# Substitutions in a minibinder against a BON domain-containing protein

Our target is a bacterial BON domain-containing protein.

Here is its sequence: MVDDWTINVRVETELVKNWVDTKQIDFSTISGVVYIKGKLDFQLDVFVNPNEQDYFERKAMVEVEKLKRVERNIKKIPGVRAVKFELENWFKMGARWVKLKTQVIPGNK

And here is the minibinder we start from: EISLEDLPPKGSVVKGADGKEYTMNISAKEADEIVHRVIEAIVDEIMLNPDKTYIKRVLHKGNLFEVTVELKGDGLDITVKDVTELLNQ

The predicted pose of the binder on its target:
């Protein structure tokens, strides 16, 4: 029987393999359910040339593909019954991941 | 026009280009919470009408925030604007 601690170790490994910055992510496993919370950023500067004309669009496409892979591979970990994402900068809209870009405008006085 | 990752601490006073002082009445965490509540409330509507701009107002701890949501490609562009001054009209 695979315990929650072993699942958590494999979750961390999967995040690192996909270049996720784990400093802003909290993850835990309770009874085979994996919870992933916080801000999920990918360290992708190695994989995307910032000088390209469509850099931001290409970066977004790579990030979505990596997030799908992370989700798929965590679901395949023995003992995992479900994966629940509560991310600050990503939202799953149906079957589609969208990245949230939020700006704040402060008020007068 | 302050991105969430660059947001000054709650209670900070920011001087604009006009010399006026603006107060940051929301933390990054609170902004994220409000944004997620709004998106969850309208997600089905966004999927049906993806080219529409969505505007919702949320009262949070005595401050009024106007949340604007637009779907742009593979991302959501969101603005959280403090419109608390409208409560004094």
């Amino acid at each position: 029987m695979v315990d929650d601690w072993t699942i958590n170790v494999r979750v961390e490994t999967e995040l690192v393999k996909n270049w996720v910055d784990t400093k802003q992510i909290d993850f835990s496993t309770i009874s085979g359910v994996v919870y992933i919370k916080g801000k999920l950023d990918f360290q992708l500067d190695v994989f995307v040339n910032p000088n390209e004309q469509d850099y931001f669009e290409r970066k977004a496409m790579v990030e979505v593909e990596k997030l799908k892979r992370v989700e798929r591979n965590i679901k395949k970990i023995p003992g995992v019954r479900a994966v629940k994402f509560e991310l600050e900068n990503w939202f799953k809209m149906g079957a589609r991941w969208v990245k949230l870009k939020t700006q704040v405008i402060p008020g007068n006085k | 026009e302050i991105s969430l990752e660059d947001l000054p601490p709650k209670g900070s006073v920011v001087k604009g280009a006009d010399g006026k002082e603006y107060t940051m009445n929301i933390s990054a965490k609170e902004a994220d919470e409000i944004v997620h509540r709004v998106i969850e409330a309208i997600v089905d509507e966004i999927m049906l009408n993806p080219d529409k701009t969505y505007i919702k107002r949320v009262l949070h701890k005595g401050n009024l925030f106007e949340v604007t949501v637009e779907l742009k490609g593979d991302g959501l562009d969101i603005t959280v604007k403090d419109v608390t001054e409208l409560l004094n009209q």

Every structure and every change in binding that follows is predicted by computation, and none is measured.

## 1. I78R

The I78R variant is predicted to lose a great deal of affinity compared with the starting design, our first template. The binder's Ile78 sits on strand 5, where its backbone hydrogen-bonds to the target's Lys101 and Gln103 and its side chain rests on Leu100 and Thr102. With arginine there, the complex cannot be modelled reliably, so we have no new contacts to inspect. A long, charged side chain probably fits poorly in this largely nonpolar spot. We keep the template.

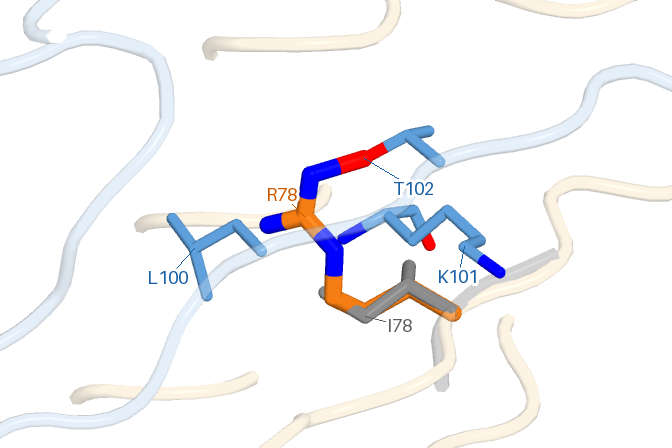
I78R is shown with the old side chain in gray, the new one in orange, and the target's Leu100, Lys101 and Thr102 in blue. Each close-up shows one of several predicted models, with close polar atoms joined by dashes; the text follows the consensus of the predictions, so the two can differ.

## 2. Y22Q+H36N+V80N

Carrying Y22Q+H36N+V80N, the binder forms a far weaker predicted interaction than the template does. On strand 2, Tyr22 covers the target's Pro106, Gly107 and Asn108, whereas glutamine reaches only Pro106. On helix 1, Asn36 gives up histidine's hydrogen bond to the backbone of target Leu87, along with most of its packing. On strand 5, Asn80 keeps valine's backbone bonds.

Notice that the binder's Ile2 and Leu4 also lose their backbone bonds to the target. The damage is widespread, and we cannot assign it to one substitution.

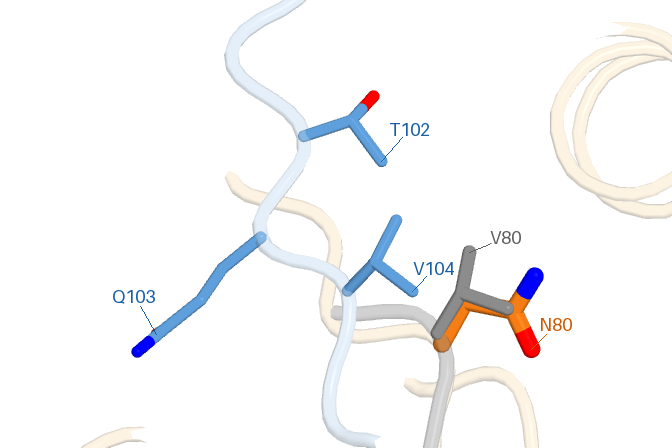
V80N is shown beside the target's Thr102, Gln103 and Val104.

## 3. K81R

In the K81R variant, the modelled bond with the target is about as strong as in the template. Lysine and arginine both lie against the target's Ile105 from strand 5. Each offers a hydrocarbon stem and a positive tip, which may be why the exchange matters so little. Lys81 stays.

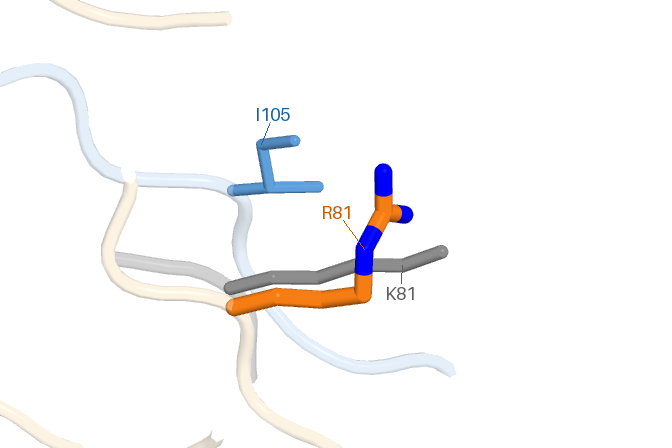
K81R is shown with the target's Ile105.

## 4. G75Y

When we assess the G75Y variant, it is predicted to bind more strongly than the template. Gly75, on binder strand 5, has no side chain and only grazes the target's Val98 and Lys99. Tyrosine lies against Lys99 and Lys101 and reaches a target helix at Phe56, Glu57 and Ala60. Next door, the binder's Asp74 gains contacts with that helix at Ala60, Met61 and Val64.

Although binder Met24 loses contact with target Val104, the ring seems to more than compensate by filling space between the target's strand and helix. This design becomes the template.

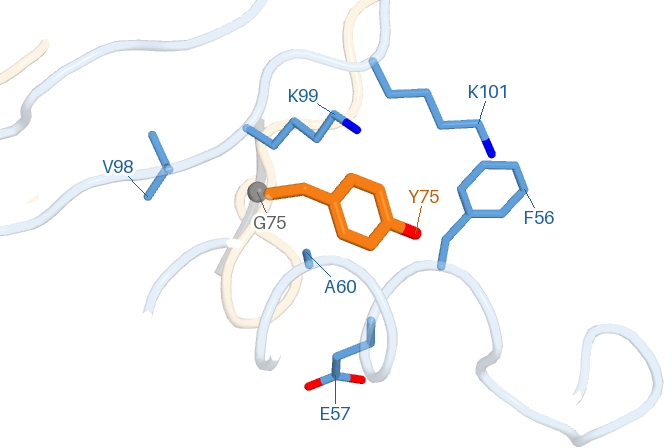
G75Y is shown among the target's Phe56, Glu57, Ala60, Val98, Lys99 and Lys101.

## 5. I2V+L7Y+V80F

The I2V+L7Y+V80F variant is essentially no different from the template in predicted binding. In the binder's opening loop, Val2 keeps the backbone bond to target Val104 but loses isoleucine's contact with Pro106, while Tyr7 meets Val104 as leucine does. Binder Phe80 retains its backbone bonds and adds packing against Val104. A small gain may be offsetting a small loss. We carry none of these forward.

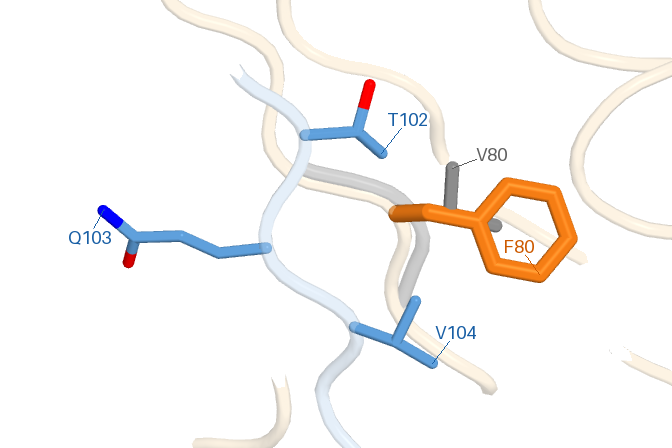
V80F is shown near the target's Thr102, Gln103 and Val104.

## 6. H36M

The H36M variant is expected to roughly keep the template's affinity. The binder's His36 hydrogen-bonds to the backbone of target Leu87 and touches Glu88 and Leu100. Methionine trades all that for contact with the target's Phe91. So the hydrogen bond appears dispensable, at least when nonpolar packing takes its place. His36 remains in the template.

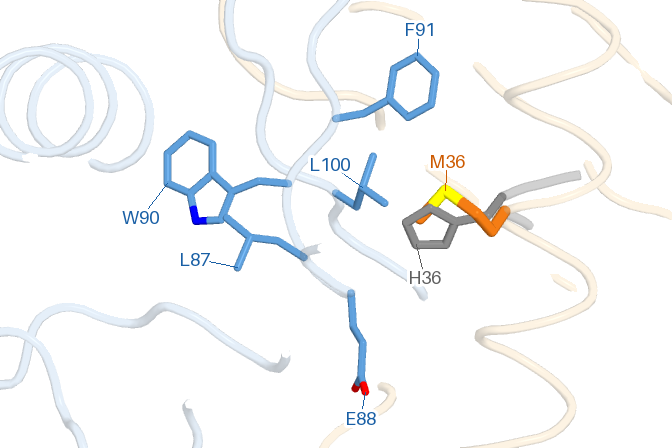
H36M is shown with the target's Leu87, Glu88, Trp90, Phe91 and Leu100.

## 7. K72R

Carrying K72R, the binder forms a computed interaction that about matches the template's. This position is on strand 4, where either side chain hardly reaches the target's Glu57. You might hope for a salt bridge between these opposite charges, but none appears, and we keep lysine.

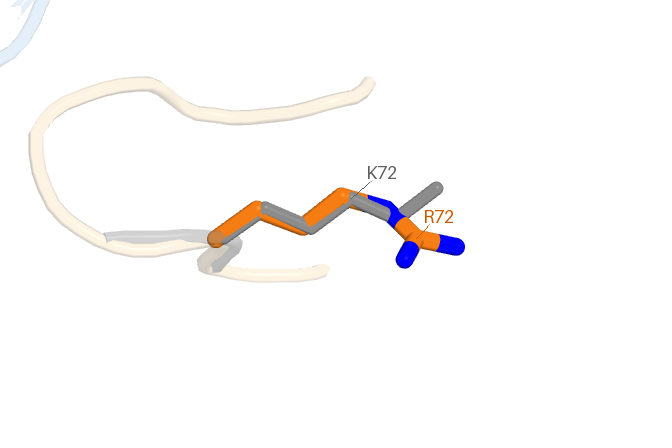
K72R is shown with no target residue close enough to be drawn.

## 8. D32I+I39L

In the D32I+I39L variant, the predicted bond with the target is stronger than in the template. Both positions lie on binder helix 1. Ile32 rests against the target's Glu88 as aspartate does, but without putting one negative charge beside another. Leu39 keeps isoleucine's partners, target Phe91 and Leu100, while binder His36 loses its packing against Glu88.

Relief of repulsion is a plausible explanation, and so is a better fit for leucine; this design cannot separate them. Both substitutions enter the template.

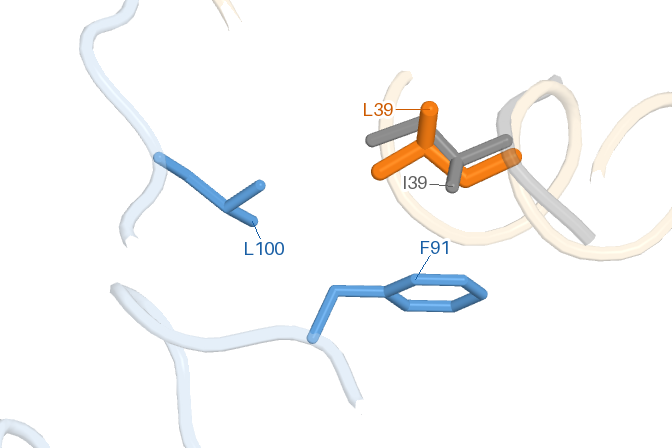
I39L is shown beside the target's Phe91 and Leu100.

## 9. D82L

Turning to D82L, we find a variant predicted to bind less strongly than the template. On binder strand 5, Asp82 makes a backbone hydrogen bond with target Ile105 and lies against Pro106 and Gly107. Leucine loses that bond and merely brushes Ile105 and Gly107. Its nonpolar bulk probably shifts this end of the strand, so a side chain can matter even when the bond belongs to the backbone. Asp82 stays.

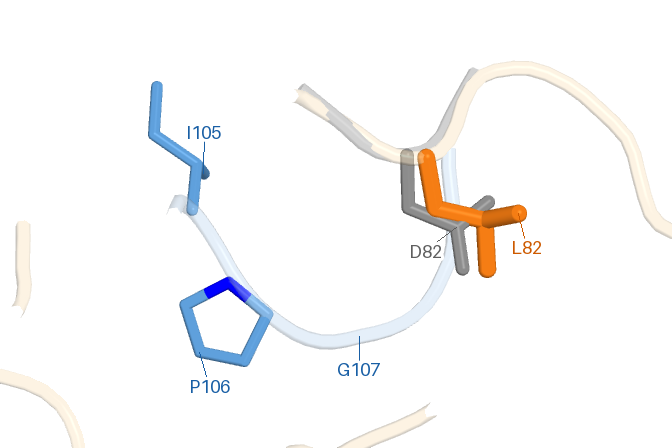
D82L is shown with the target's Ile105, Pro106 and Gly107.

## 10. E1S+M24V+V43A

The E1S+M24V+V43A variant is a stronger predicted binder than the template. At the binder's N-terminus, Glu1 lies against target Gln103 and Ile105; serine lets go of Ile105 but hydrogen-bonds to Gln103. On strand 2, Val24 largely withdraws from target Pro106. On helix 1, Ala43 keeps target Phe91 and loses Met93, while nearby binder Met47 gains contact with target Gly94.

All three side chains get smaller. The new contacts may outweigh the lost packing, though no single substitution can take the credit. We carry all three forward.

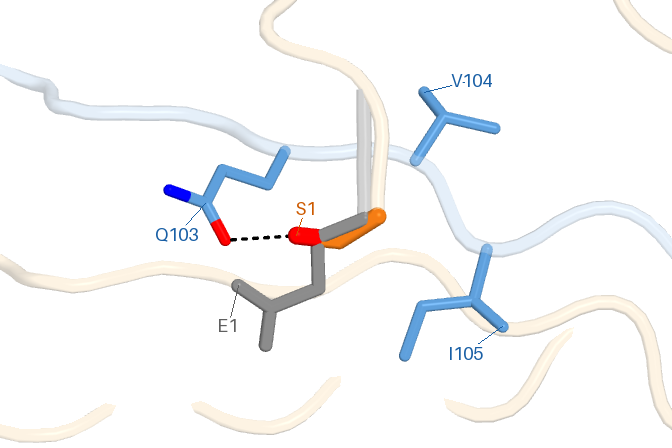
E1S is shown near the target's Gln103, Val104 and Ile105.

## 11. Y22Q+K72Y

The Y22Q+K72Y variant is predicted to keep about the template's affinity. Binder Gln22 loses tyrosine's contact with target Asn108, but still meets Pro106 and Gly107 and adds a hydrogen bond to the Pro106 backbone. Binder Tyr72, like lysine, scarcely reaches target Glu57.

Recall that Y22Q is also part of design 2. Its tolerance here suggests that the large loss there owes more to H36N, V80N or the combination, although the templates differ. We adopt neither substitution.

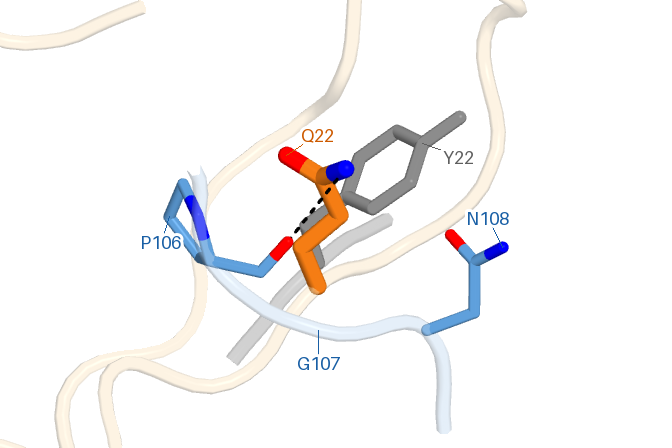
Y22Q is shown with the target's Pro106, Gly107 and Asn108.

## 12. E21D

With E21D, the binder's modelled interaction is on a par with the template's. Glu21, on strand 2, only skims the target's Lys109, and the shorter aspartate skims Asn108 and Lys109. Binder Glu85 loses its hydrogen bond to Asn108 at no evident cost. Preserving the charge at the rim of the interface presumably changes little, and Glu21 stays.

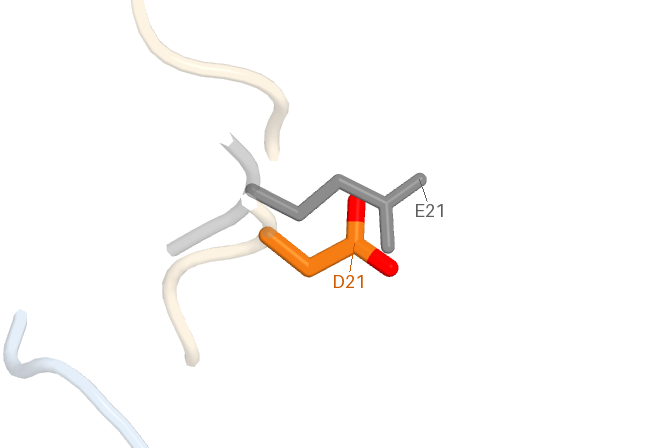
E21D is shown without target residues, as none lies near enough.

## 13. S3P+L76D

In the S3P+L76D variant, the computed bond with the target is weaker than in the template. Binder position 3, in the opening loop, makes only glancing contact either way. On strand 5, Asp76 keeps leucine's backbone bonds to target Lys99 and Lys101 and still faces Val98 and Leu100.

The partners are the same, but consider the chemistry: a carboxylate against hydrocarbon sheds water and gets little back. That is a likely cost. However, binder Glu5 also loses its salt bridge to target Lys39, so proline may contribute by disturbing the loop. The template stands.

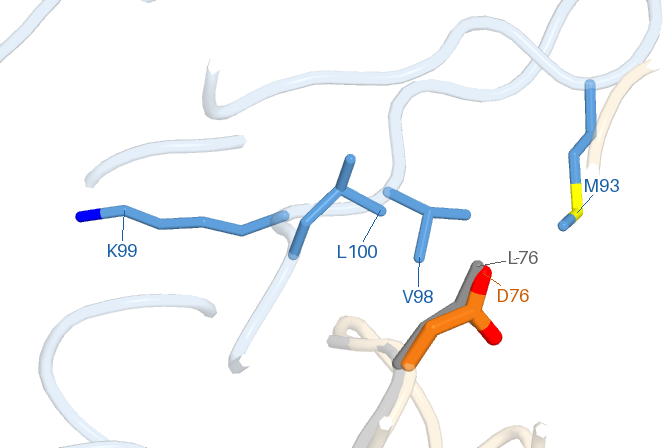
L76D is shown among the target's Met93, Val98, Lys99 and Leu100.

## 14. A43Y+L71Y+E85Q

Assessing A43Y+L71Y+E85Q, we get a prediction of binding about as strong as the template's. Binder Tyr43 touches target Met93 as well as Phe91. On strand 4, Tyr71 keeps leucine's contact with Met93 and adds a hydrogen bond to target Arg96. On helix 2, Gln85 bonds to target Asn108 just as glutamate does. The contacts do not explain why these additions bring no gain, and we leave the template alone.

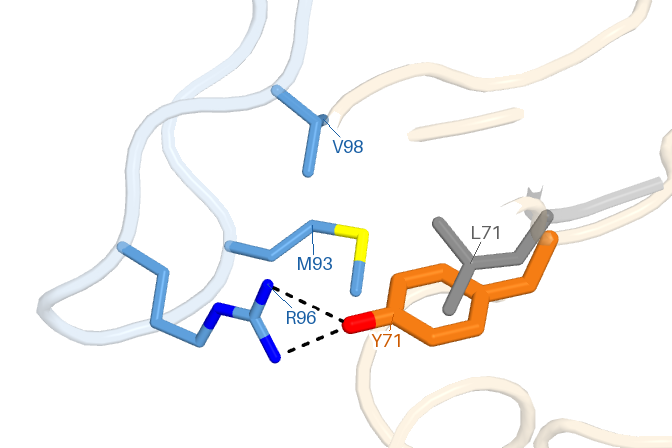
L71Y is shown beside the target's Met93, Arg96 and Val98.

## 15. L7M

The L7M variant is much the same as the template in predicted binding. From the binder's opening loop, methionine leans on target Val104, as leucine does and as tyrosine does in design 5. This position seems to accept sizeable hydrophobic side chains of several shapes. We retain Leu7.

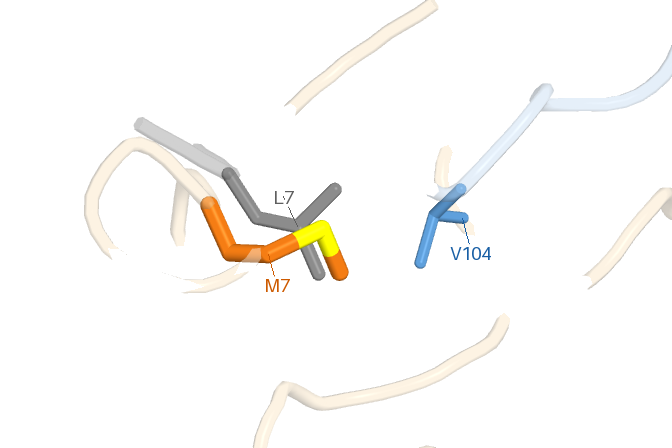
L7M is shown with the target's Val104.

## 16. T23A

The T23A variant is expected to hold roughly the template's affinity. Binder Thr23, on strand 2, bonds to target Gly107 backbone to backbone, and alanine does the same, which probably explains the tolerance. The neighbouring Tyr22 loses contact with target Asn108 with little apparent effect. Thr23 stays.

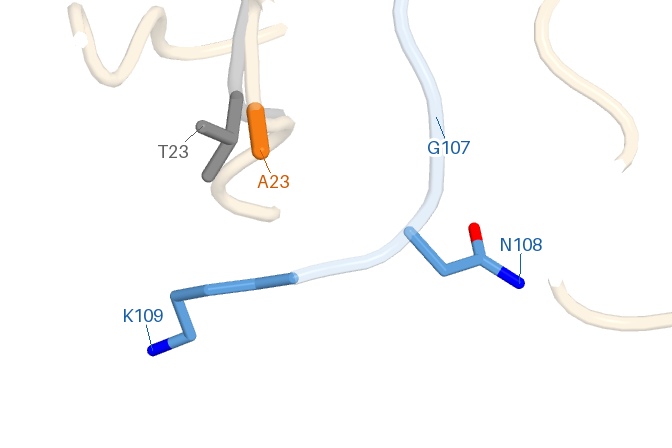
T23A is shown near the target's Gly107, Asn108 and Lys109.

## 17. D77Q

Carrying D77Q, the binder forms a predicted interaction that roughly matches the template's. Asp77, on strand 5, has only marginal contact with target Lys101, while the longer glutamine settles against it. Closer packing may be balanced by the loss of charge attraction, and we keep Asp77.

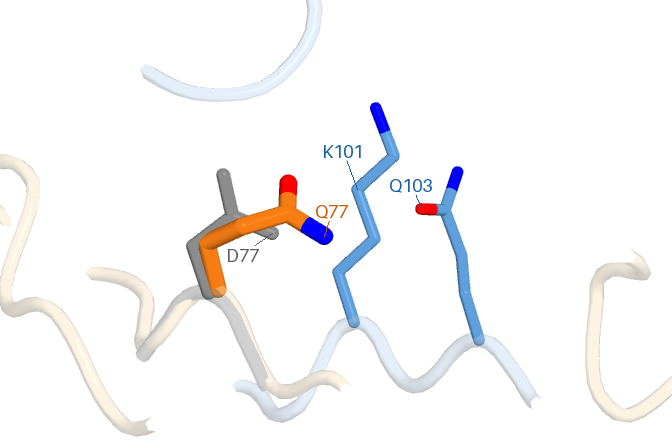
D77Q is shown with the target's Lys101 and Gln103.

## What this target wants from a binder

Our best is design 10, which differs from the start by E1S+M24V+D32I+I39L+V43A+G75Y. It is predicted to bind far more strongly than the starting design, and its interface is modelled with confidence.

Here is its sequence: SISLEDLPPKGSVVKGADGKEYTVNISAKEAIEIVHRVLEAIADEIMLNPDKTYIKRVLHKGNLFEVTVELKGDYLDITVKDVTELLNQ

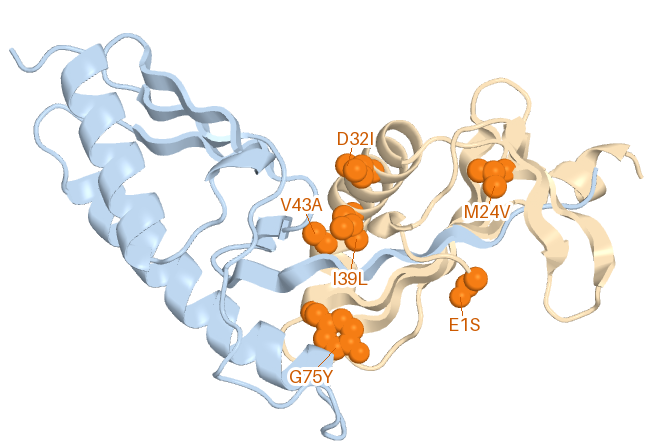
The whole final complex is shown with the target in pale blue, the binder in pale orange, and the side chains that differ from the start as orange spheres.

So what should you take away? The predictions favor a binder that pairs its backbone with the target's, from Lys99 to Gly107. Binder residues 74, 76, 78, 80 and 82 form the main run of hydrogen bonds, supported by 2, 4 and 23. Along that run, the favored side chains are nonpolar at 76, 78 and 80, with aspartate at 82. Binder Tyr75 extends the interface to the target's helix, and Asp74 pairs with target Arg96.

On binder helix 1, the predictions favor nonpolar residues at 39, 43, 46 and 47 over the target's Phe91, Met93 and Leu100, with alanine sufficient at 43. They probably also favor an uncharged residue at binder position 32, beside target Glu88, and perhaps a small hydrogen-bonding one at position 1. Binder positions 7, 21, 23, 72, 77 and 81 tolerate the substitutions tried, and 36 accepts histidine or methionine.

Finally, the predictions argue against arginine at binder position 78, leucine at 82, probably aspartate at 76, and the combined polar substitutions at 22, 36 and 80. They favor preserving the backbone pairing and keeping charge away from the target's nonpolar surface.